# Reading an antibody interface on PTS sorbitol transporter subunit IIA

The target is subunit IIA of a PTS sorbitol transporter from an unclassified Lactobacillus.

Target sequence: MEFKTKITRIGSDALKAEDQMIVLFGTAVTDEIAEVSLGQEFIDPSTQKKFTIEAGDSILIGSKKYLVNYVGRMTQENMRSIGHVNLIFNTTDNHLASAVYLDGEMDPADISLGTIITYAKS

The binder is an antibody Fv, starting from: VH: QVQLQQSGAELVKPGASVKLSCKASGYTSTLYSMNWVRQRPEQGLEWIGWIFAYNGKTQYNEKFKGKATLTTDTSSSTAYMQLSRLTSEDSAVYFCARMDYLLDEFYWGQGTLVTVSA VL: DIVMTQSPATLSVTPGDRVSLSCRASQSIEKLLHWYQQKSHESPRLLIKYADILESGIPSRFSGSGSGSDFTLSINSVEPEDVGVYYCQNIYRGPLTFGAGTKLELK

In silico complex, binder last:
Amino acid sequence: MEFKTKITRIGSDALKAEDQMIVLFGTAVTDEIAEVSLGQEFIDPSTQKKFTIEAGDSILIGSKKYLVNYVGRMTQENMRSIGHVNLIFNTTDNHLASAVYLDGEMDPADISLGTIITYAKS
Amino acid sequence: QVQLQQSGAELVKPGASVKLSCKASGYTSTLYSMNWVRQRPEQGLEWIGWIFAYNGKTQYNEKFKGKATLTTDTSSSTAYMQLSRLTSEDSAVYFCARMDYLLDEFYWGQGTLVTVSA
Amino acid sequence: DIVMTQSPATLSVTPGDRVSLSCRASQSIEKLLHWYQQKSHESPRLLIKYADILESGIPSRFSGSGSGSDFTLSINSVEPEDVGVYYCQNIYRGPLTFGAGTKLELK
Repeated sequence: MEFKTKITRIGSDALKAEDQMIVLFGTAVTDEIAEVSLGQEFIDPSTQKKFTIEAGDSILIGSKKYLVNYVGRMTQENMRSIGHVNLIFNTTDNHLASAVYLDGEMDPADISLGTIITYAKS
Repeated sequence: QVQLQQSGAELVKPGASVKLSCKASGYTSTLYSMNWVRQRPEQGLEWIGWIFAYNGKTQYNEKFKGKATLTTDTSSSTAYMQLSRLTSEDSAVYFCARMDYLLDEFYWGQGTLVTVSA
Repeated sequence: DIVMTQSPATLSVTPGDRVSLSCRASQSIEKLLHWYQQKSHESPRLLIKYADILESGIPSRFSGSGSGSDFTLSINSVEPEDVGVYYCQNIYRGPLTFGAGTKLELK
């Protein structure tokens, strides 16, 4: 089973290549967070409460595939409730509670309004 | 793992100013807001305002504009609130509360008692 | 300003009771609501974030529900240590207002 979201908002400070991190939120978000985050919406909203993810899965940003190395303990619940996750690229430091750690580097050029993010079982 | 330590109790005269601090310990980020909350004796919680550590933006409850000034020092993980032109109505406990969206952690400090009296 | 209305103002209970505390927002705040517990002479403690996510370290007898403007905090079997005041807070838009609180006390 896979889950697909669409990028619906890009905060003015959300995509900095040096951060190697993407902050995602789904629905309404506070003003301060909106500036530093991306908005995502599930393509099929009925699947959001069934969201799952674990190490060994994959995330596709558009067509670019990343392997999931580690999943923070709050990630599934936050994704099911408010669509929140931090995508952390190419590091193993500081296992955050609401985060997914990915193998590979983030390129801001891969992300625009309408970009599809796919959370896929391997 | 993150703890908030607030500065000690203040006893001040009417008309004075005080600067309260709230220091975070442990792993830190800048993707947080520091909220300040007043609780007068035997009353509920009043939101004063917040400051977002990432960019220094603030928002104040209109009731506290001109009374409270919020700042941060991200290098020391410390937030400050200055209260100006104090009156006896400002006697209260003042809490800081950190909403950290990167760490997914939300904490309150222990509170600082401010007493304004002659 | 978004007004947060809590009811009842006081709730007298016996250990083991199932209780529900109400919080209503004057406009939709989606799920951007936190619940706090404040025991006598202590700082508040976060119980539930984003309306329905249980904070780490909080006993599972606590739960939250609701979205939009109507929210509920539930305790499925009250324990004596749960005595205190419970507040909801709008975290959607400033001013980030609190409700007036519900005092939970033993009979």

The target site combines an acidic stretch (D31, E32, E35), nonpolar side chains (including M21, F25, I33, V36 and L96) and a helix bearing N78, S81 and I82. Binder residues carry the prefix VH or VL, and unprefixed residues are the target's. Numbering runs sequentially along each chain.

All structures and binding effects here come from computational prediction, not laboratory measurement. Each mutant is built on and compared with the reference, the best design so far.

## 1. VH N55R

Q: Is VH N55R expected to keep, gain or lose binding?

A: It is likely to lose binding, so the reference stands. In CDR-H2, VH N55 hydrogen-bonds to E35. Arginine might seem a natural partner for that acid, but the mutant cannot be placed reliably on the target. The longer side chain may not fit where the short amide does.

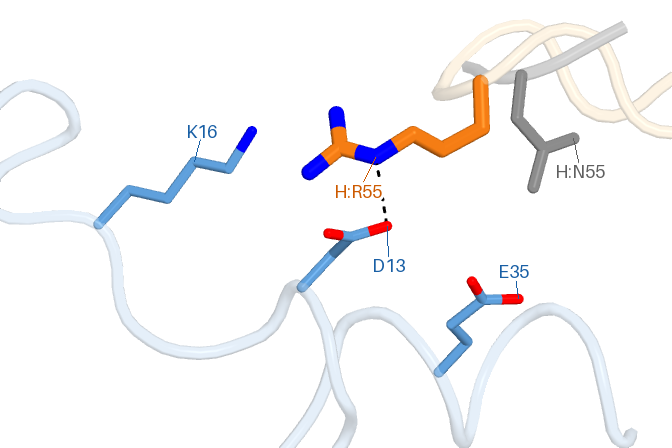
VH N55R, with the old side chain gray, the new one orange, and target D13, K16 and E35 blue. Here and below, any dashes link polar atoms that lie close in one sampled model; the text counts only contacts that most of the models share.

## 2. VL K31L, VL L54R and VL I91N

Q: Do VL K31L, VL L54R and VL I91N together affect binding?

A: They seem to: predicted binding improves, and this mutant becomes the reference. VL L31 gives up the lysine's hydrogen bond to S81 but still rests against I82, plausibly a better match for leucine. VL R54 loses the leucine's faint contact with M74 and E77, while VL residue 91 grazes T30 either way. Elsewhere, VH Y101 gains F25 and VL Y92 leaves A28. No single mutation can take the credit.

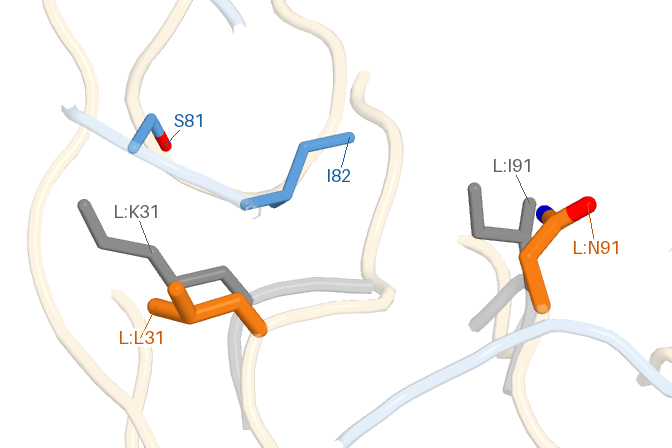
VL K31L and VL I91N, with target S81 and I82.

## 3. VL G94R

Q: Does VL G94R lose or gain affinity relative to the reference?

A: It loses a great deal of predicted affinity and is dropped. VL G94 in CDR-L3 has no lasting target contact, and the mutant's placement is uncertain, so contacts do not explain the loss. The loop may need glycine's small size or backbone freedom.

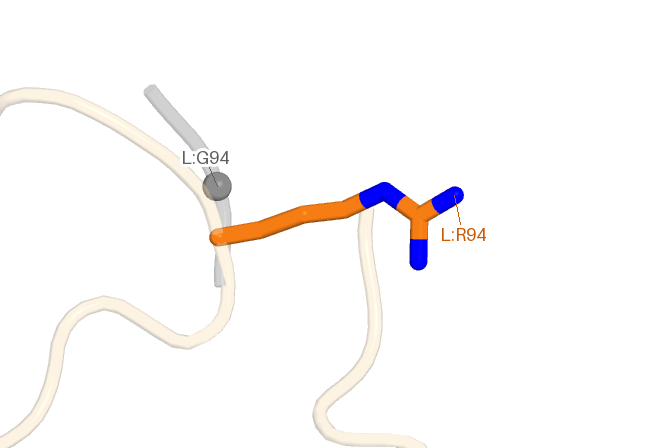
VL G94R, with no target residue near enough to draw.

## 4. VL L31P

Q: Is VL L31P worse at binding than the reference?

A: No, it is predicted to be about equivalent, and the reference keeps leucine. VL L31 lies against I82, whereas proline only brushes I82 and A28. A compact nonpolar residue apparently serves here even with lighter contact.

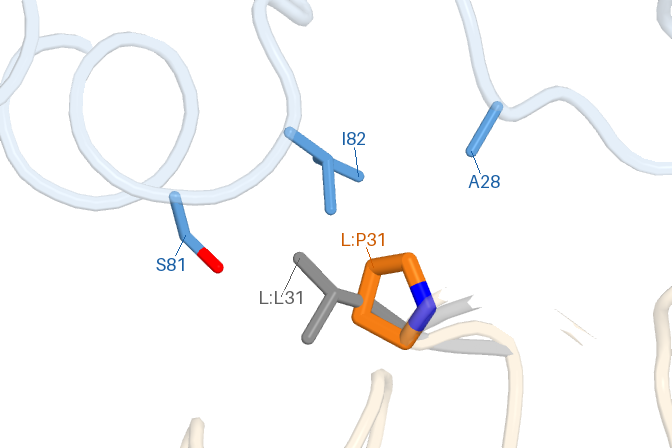
VL L31P, with target A28, S81 and I82.

## 5. VH Y101G

Q: Should we expect VH Y101G to keep, gain or lose binding?

A: It is likely to lose binding, so tyrosine stays. In CDR-H3, VH Y101 sits against F25 and I33, hydrogen-bonds to E32, and bonds through its backbone to H84 and N86. Glycine merely skims H84, N86 and L96. The binder shifts, and despite some new contacts, VH L102 loses M21 and L96. The ring probably anchors the loop.

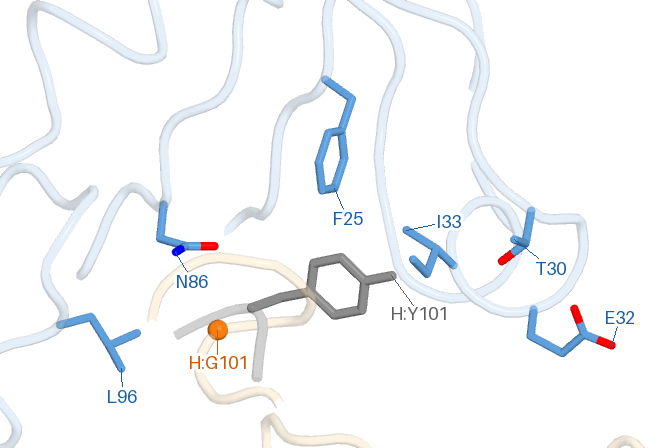
VH Y101G, with target F25, T30, E32, I33, N86 and L96.

## 6. VL L31H

Q: Does VL L31H affect how the antibody binds?

A: It seems to: predicted binding weakens sharply, and the mutation is discarded. The leucine meets I82, but histidine yields no dependable arrangement of the complex. Its polar ring may be a poor neighbor for that hydrocarbon side chain.

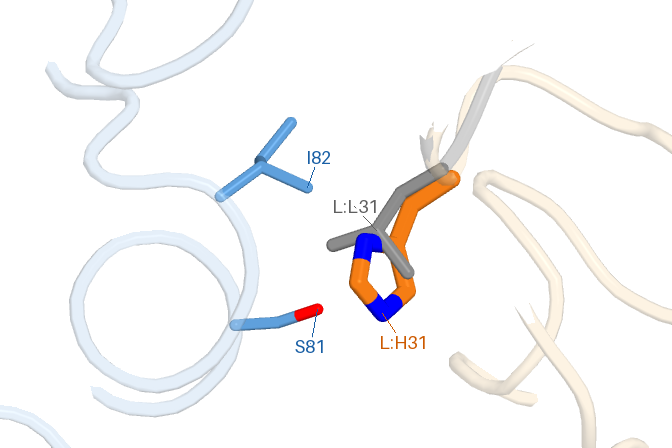
VL L31H, with target S81 and I82.

## 7. VL L31S

Q: Does affinity rise or fall with VL L31S?

A: Predicted affinity falls steeply, and leucine stays. Again the residue contacting I82 is replaced, and the binding geometry becomes uncertain. Small serine and larger histidine both fare badly while proline is tolerated, suggesting that nonpolar character matters more here than size.

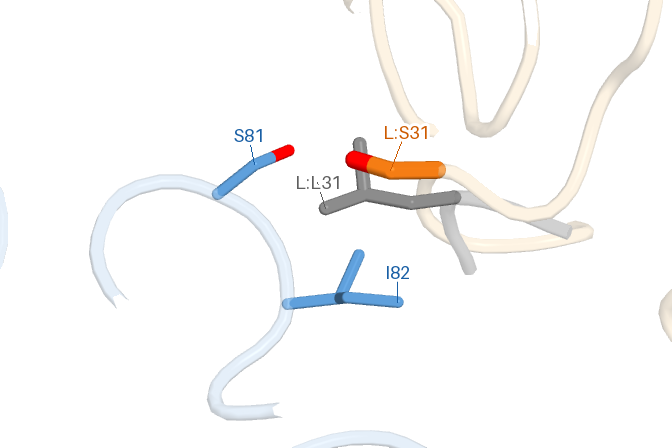
VL L31S, with target S81 and I82.

## 8. VH D104Y

Q: Is VH D104Y a weaker binder than the reference?

A: Yes, it is predicted to be far weaker and is not kept. VH D104 in CDR-H3 hydrogen-bonds to N78 and touches M74 and S98. Tyrosine lies against N78, I82, H84 and S98 without that bond. VH E105 gains a salt bridge to R73, but VH Y101 loses F25, VL L31 loses I82, and VL R93 loses its bond to V29. The bulky ring seems to unsettle contacts on both chains.

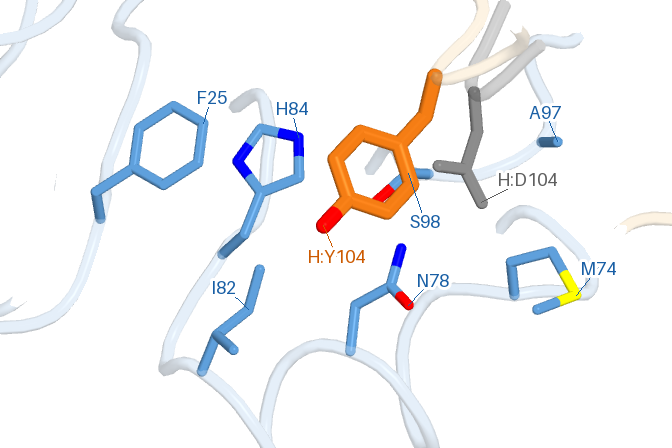
VH D104Y, with target residues including M74, N78, I82, H84 and S98.

## 9. VH Y27R

Q: Is VH Y27R likely to keep, gain or lose binding?

A: It is expected to gain binding and becomes the reference. VH Y27 in CDR-H1 hydrogen-bonds to N94 and rests on N94 and L96, while arginine only grazes N94, H95 and L96. New contacts appear elsewhere: VH W50 meets D31, VH Q59 hydrogen-bonds to it, and VH L103 reaches L96. Releasing the tyrosine's hold may let other loops settle better.

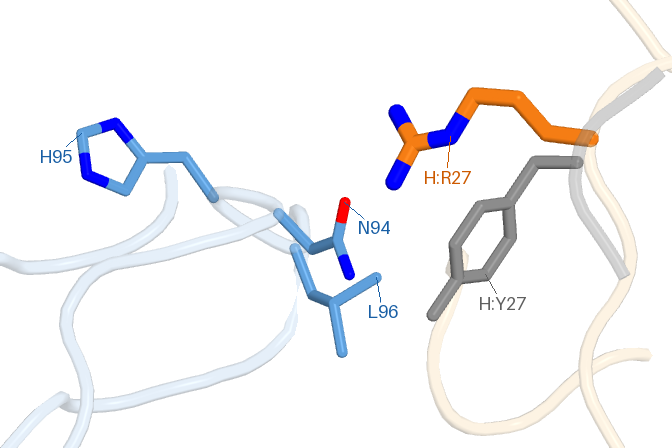
VH Y27R, with target N94, H95 and L96.

## 10. VH L31S

Q: Does VH L31S change binding?

A: It appears to: modelled binding weakens greatly, so the reference stands. This CDR-H1 leucine nestles against V23 and I33, whereas serine holds no stable contact. VH S33 also loses E32, and VH W50 loses D31. Serine is probably too short and polar for this hydrophobic patch.

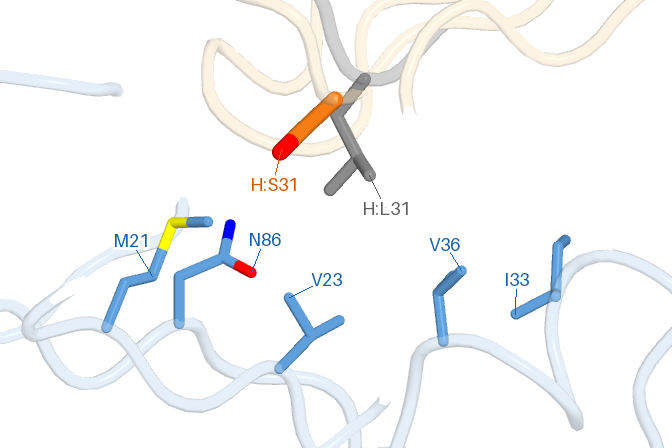
VH L31S, with target M21, V23, I33, V36 and N86.

## 11. VH L31E, VL I53L and VL R93P

Q: Does combining VH L31E, VL I53L and VL R93P lose or gain affinity?

A: It loses much predicted affinity, and none of the mutations is kept. In the reference, VH L31 contacts V23 and I33, and VL I53 contacts E77 and S81. VL R93 bonds to the V29 backbone and forms a salt bridge with D31. The mutant has no trustworthy placement. A charge at the hydrophobic patch or the missing salt bridge could be responsible, but the effects cannot be separated.

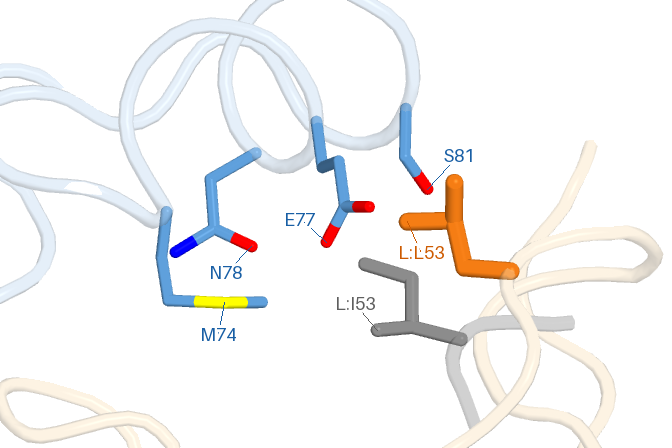
VL I53L, with target M74, E77, N78 and S81.

## 12. VL L96Y

Q: Does VL L96Y bind less well than the reference?

A: No, it is predicted to bind better and becomes the reference. VL L96 in CDR-L3 makes no consistent target contact. Tyrosine lies against E32 and hydrogen-bonds to both E32 and the D31 backbone. Its longer reach and hydroxyl appear to suit the acidic stretch, outweighing the lost contact between VH L31 and V23.

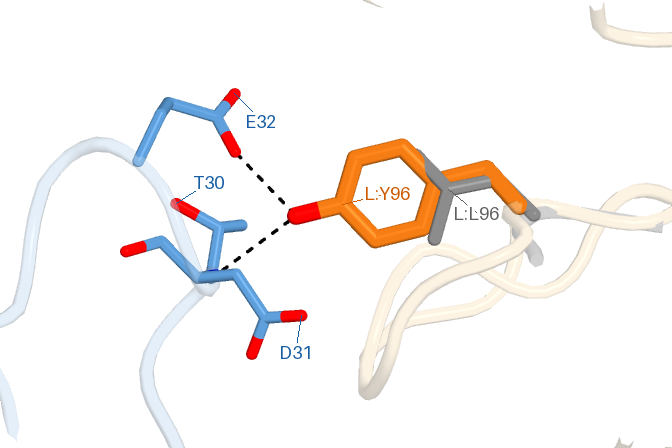
VL L96Y, with target T30, D31 and E32.

## 13. VH Y101H

Q: Would you expect VH Y101H to keep, gain or lose binding?

A: It is likely to lose binding by a wide margin and is set aside. Histidine keeps the I33 contact and the backbone bond to N86, adding one to H84. It lacks the tyrosine's packing with F25 and E32 and its hydrogen bonds to T30 and E32. As with glycine, the loss suggests that the full ring and hydroxyl matter.

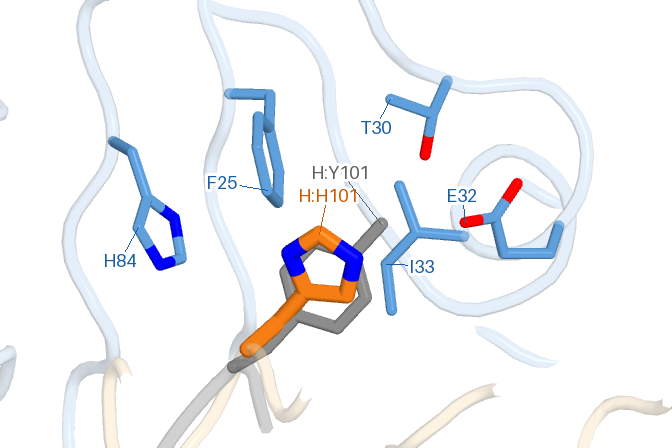
VH Y101H, with target F25, T30, E32, I33 and H84.

## 14. VH K57Y, VL Y50W and VL Y96R

Q: Do VH K57Y, VL Y50W and VL Y96R together alter binding?

A: They seem to: computed binding is far weaker, and all are dropped. VH Y57 loses the lysine's salt bridge to E35. VL W50 touches I82 as the tyrosine does. VL R96 only skims T30 and E32, without the hydrogen bonds to D31 and E32. A poorer grip on the acidic stretch is a plausible cause, though no mutation is isolated.

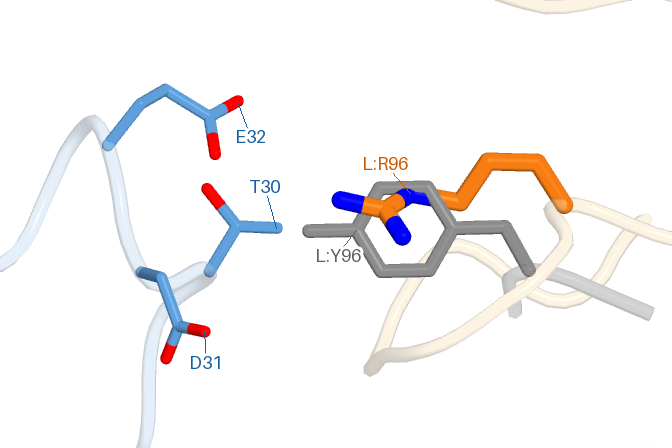
VL Y96R, with target T30, D31 and E32.

## 15. VH F52K

Q: Does VH F52K gain or lose affinity against the reference?

A: It suffers a large predicted loss, so phenylalanine stays. VH F52 in CDR-H2 covers E32, I33 and V36. Lysine bonds to the E32 backbone and forms a salt bridge with E35, but leaves I33 and V36, and VH L31 loses I33 too. The new polar contacts apparently cannot replace that hydrophobic packing.

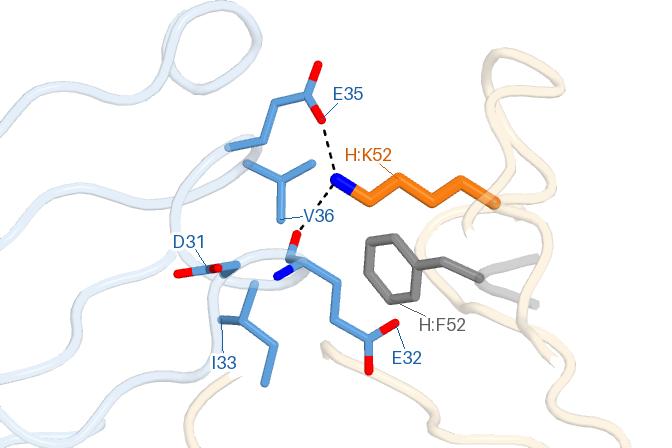
VH F52K, with target D31, E32, I33, E35 and V36.

## 16. VH F52Y

Q: Is VH F52Y worse at binding than the reference?

A: Yes, it is predicted to be far worse and is not kept. Tyrosine still covers E32, I33 and V36, so its own contacts do not explain the drop. Elsewhere, VH L31 loses I33, VH Y54 loses a hydrogen bond to D19, and VH L102 loses its backbone bond to S98. The added hydroxyl may disturb a close fit.

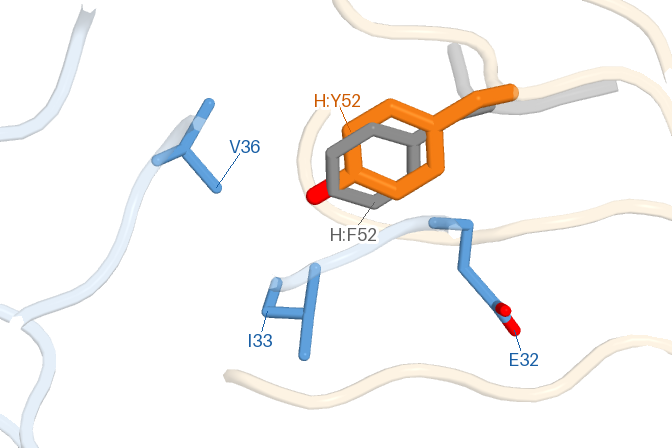
VH F52Y, with target E32, I33 and V36.

## What the predictions favor

The best design is mutant 12, predicted to bind far better than the start, with a confidently modelled interface. It carries VH Y27R, VL K31L, VL L54R, VL I91N and VL L96Y.

Final sequence: VH: QVQLQQSGAELVKPGASVKLSCKASGRTSTLYSMNWVRQRPEQGLEWIGWIFAYNGKTQYNEKFKGKATLTTDTSSSTAYMQLSRLTSEDSAVYFCARMDYLLDEFYWGQGTLVTVSA VL: DIVMTQSPATLSVTPGDRVSLSCRASQSIELLLHWYQQKSHESPRLLIKYADIRESGIPSRFSGSGSGSDFTLSINSVEPEDVGVYYCQNNYRGPYTFGAGTKLELK

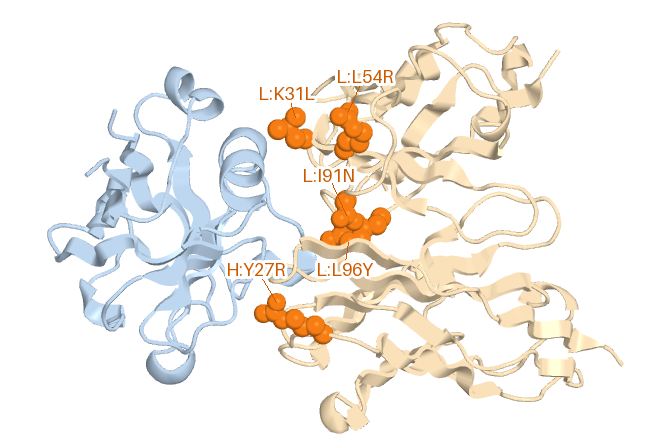
The final complex, with the target pale blue, the binder pale orange, and side chains that differ from the start as orange spheres.

The predictions favor a hydrophobic center around I33, covered by VH L31, VH F52 and VH Y101, with VH L102 extending to M21 and L96. Beside I82, they favor a nonpolar residue at VL position 31, either leucine or proline.

Along the acidic stretch, they favor well-placed polar partners: VL Y96 and VH S33 for E32, VL R93 and VH Q59 for D31, and VH K57 for E35. Of these, only VL Y96 is tested alone. At the edge of the site, arginine does better than tyrosine at VH position 27 despite touching the target less.

The predictions disfavor serine at position 31 of either chain, histidine at VL position 31, and bulky replacements for VH N55, VH D104 or VL G94. Positive charge is no sure gain on this acidic site, and even conservative-looking ring swaps at VH F52 and VH Y101 carry a large predicted cost.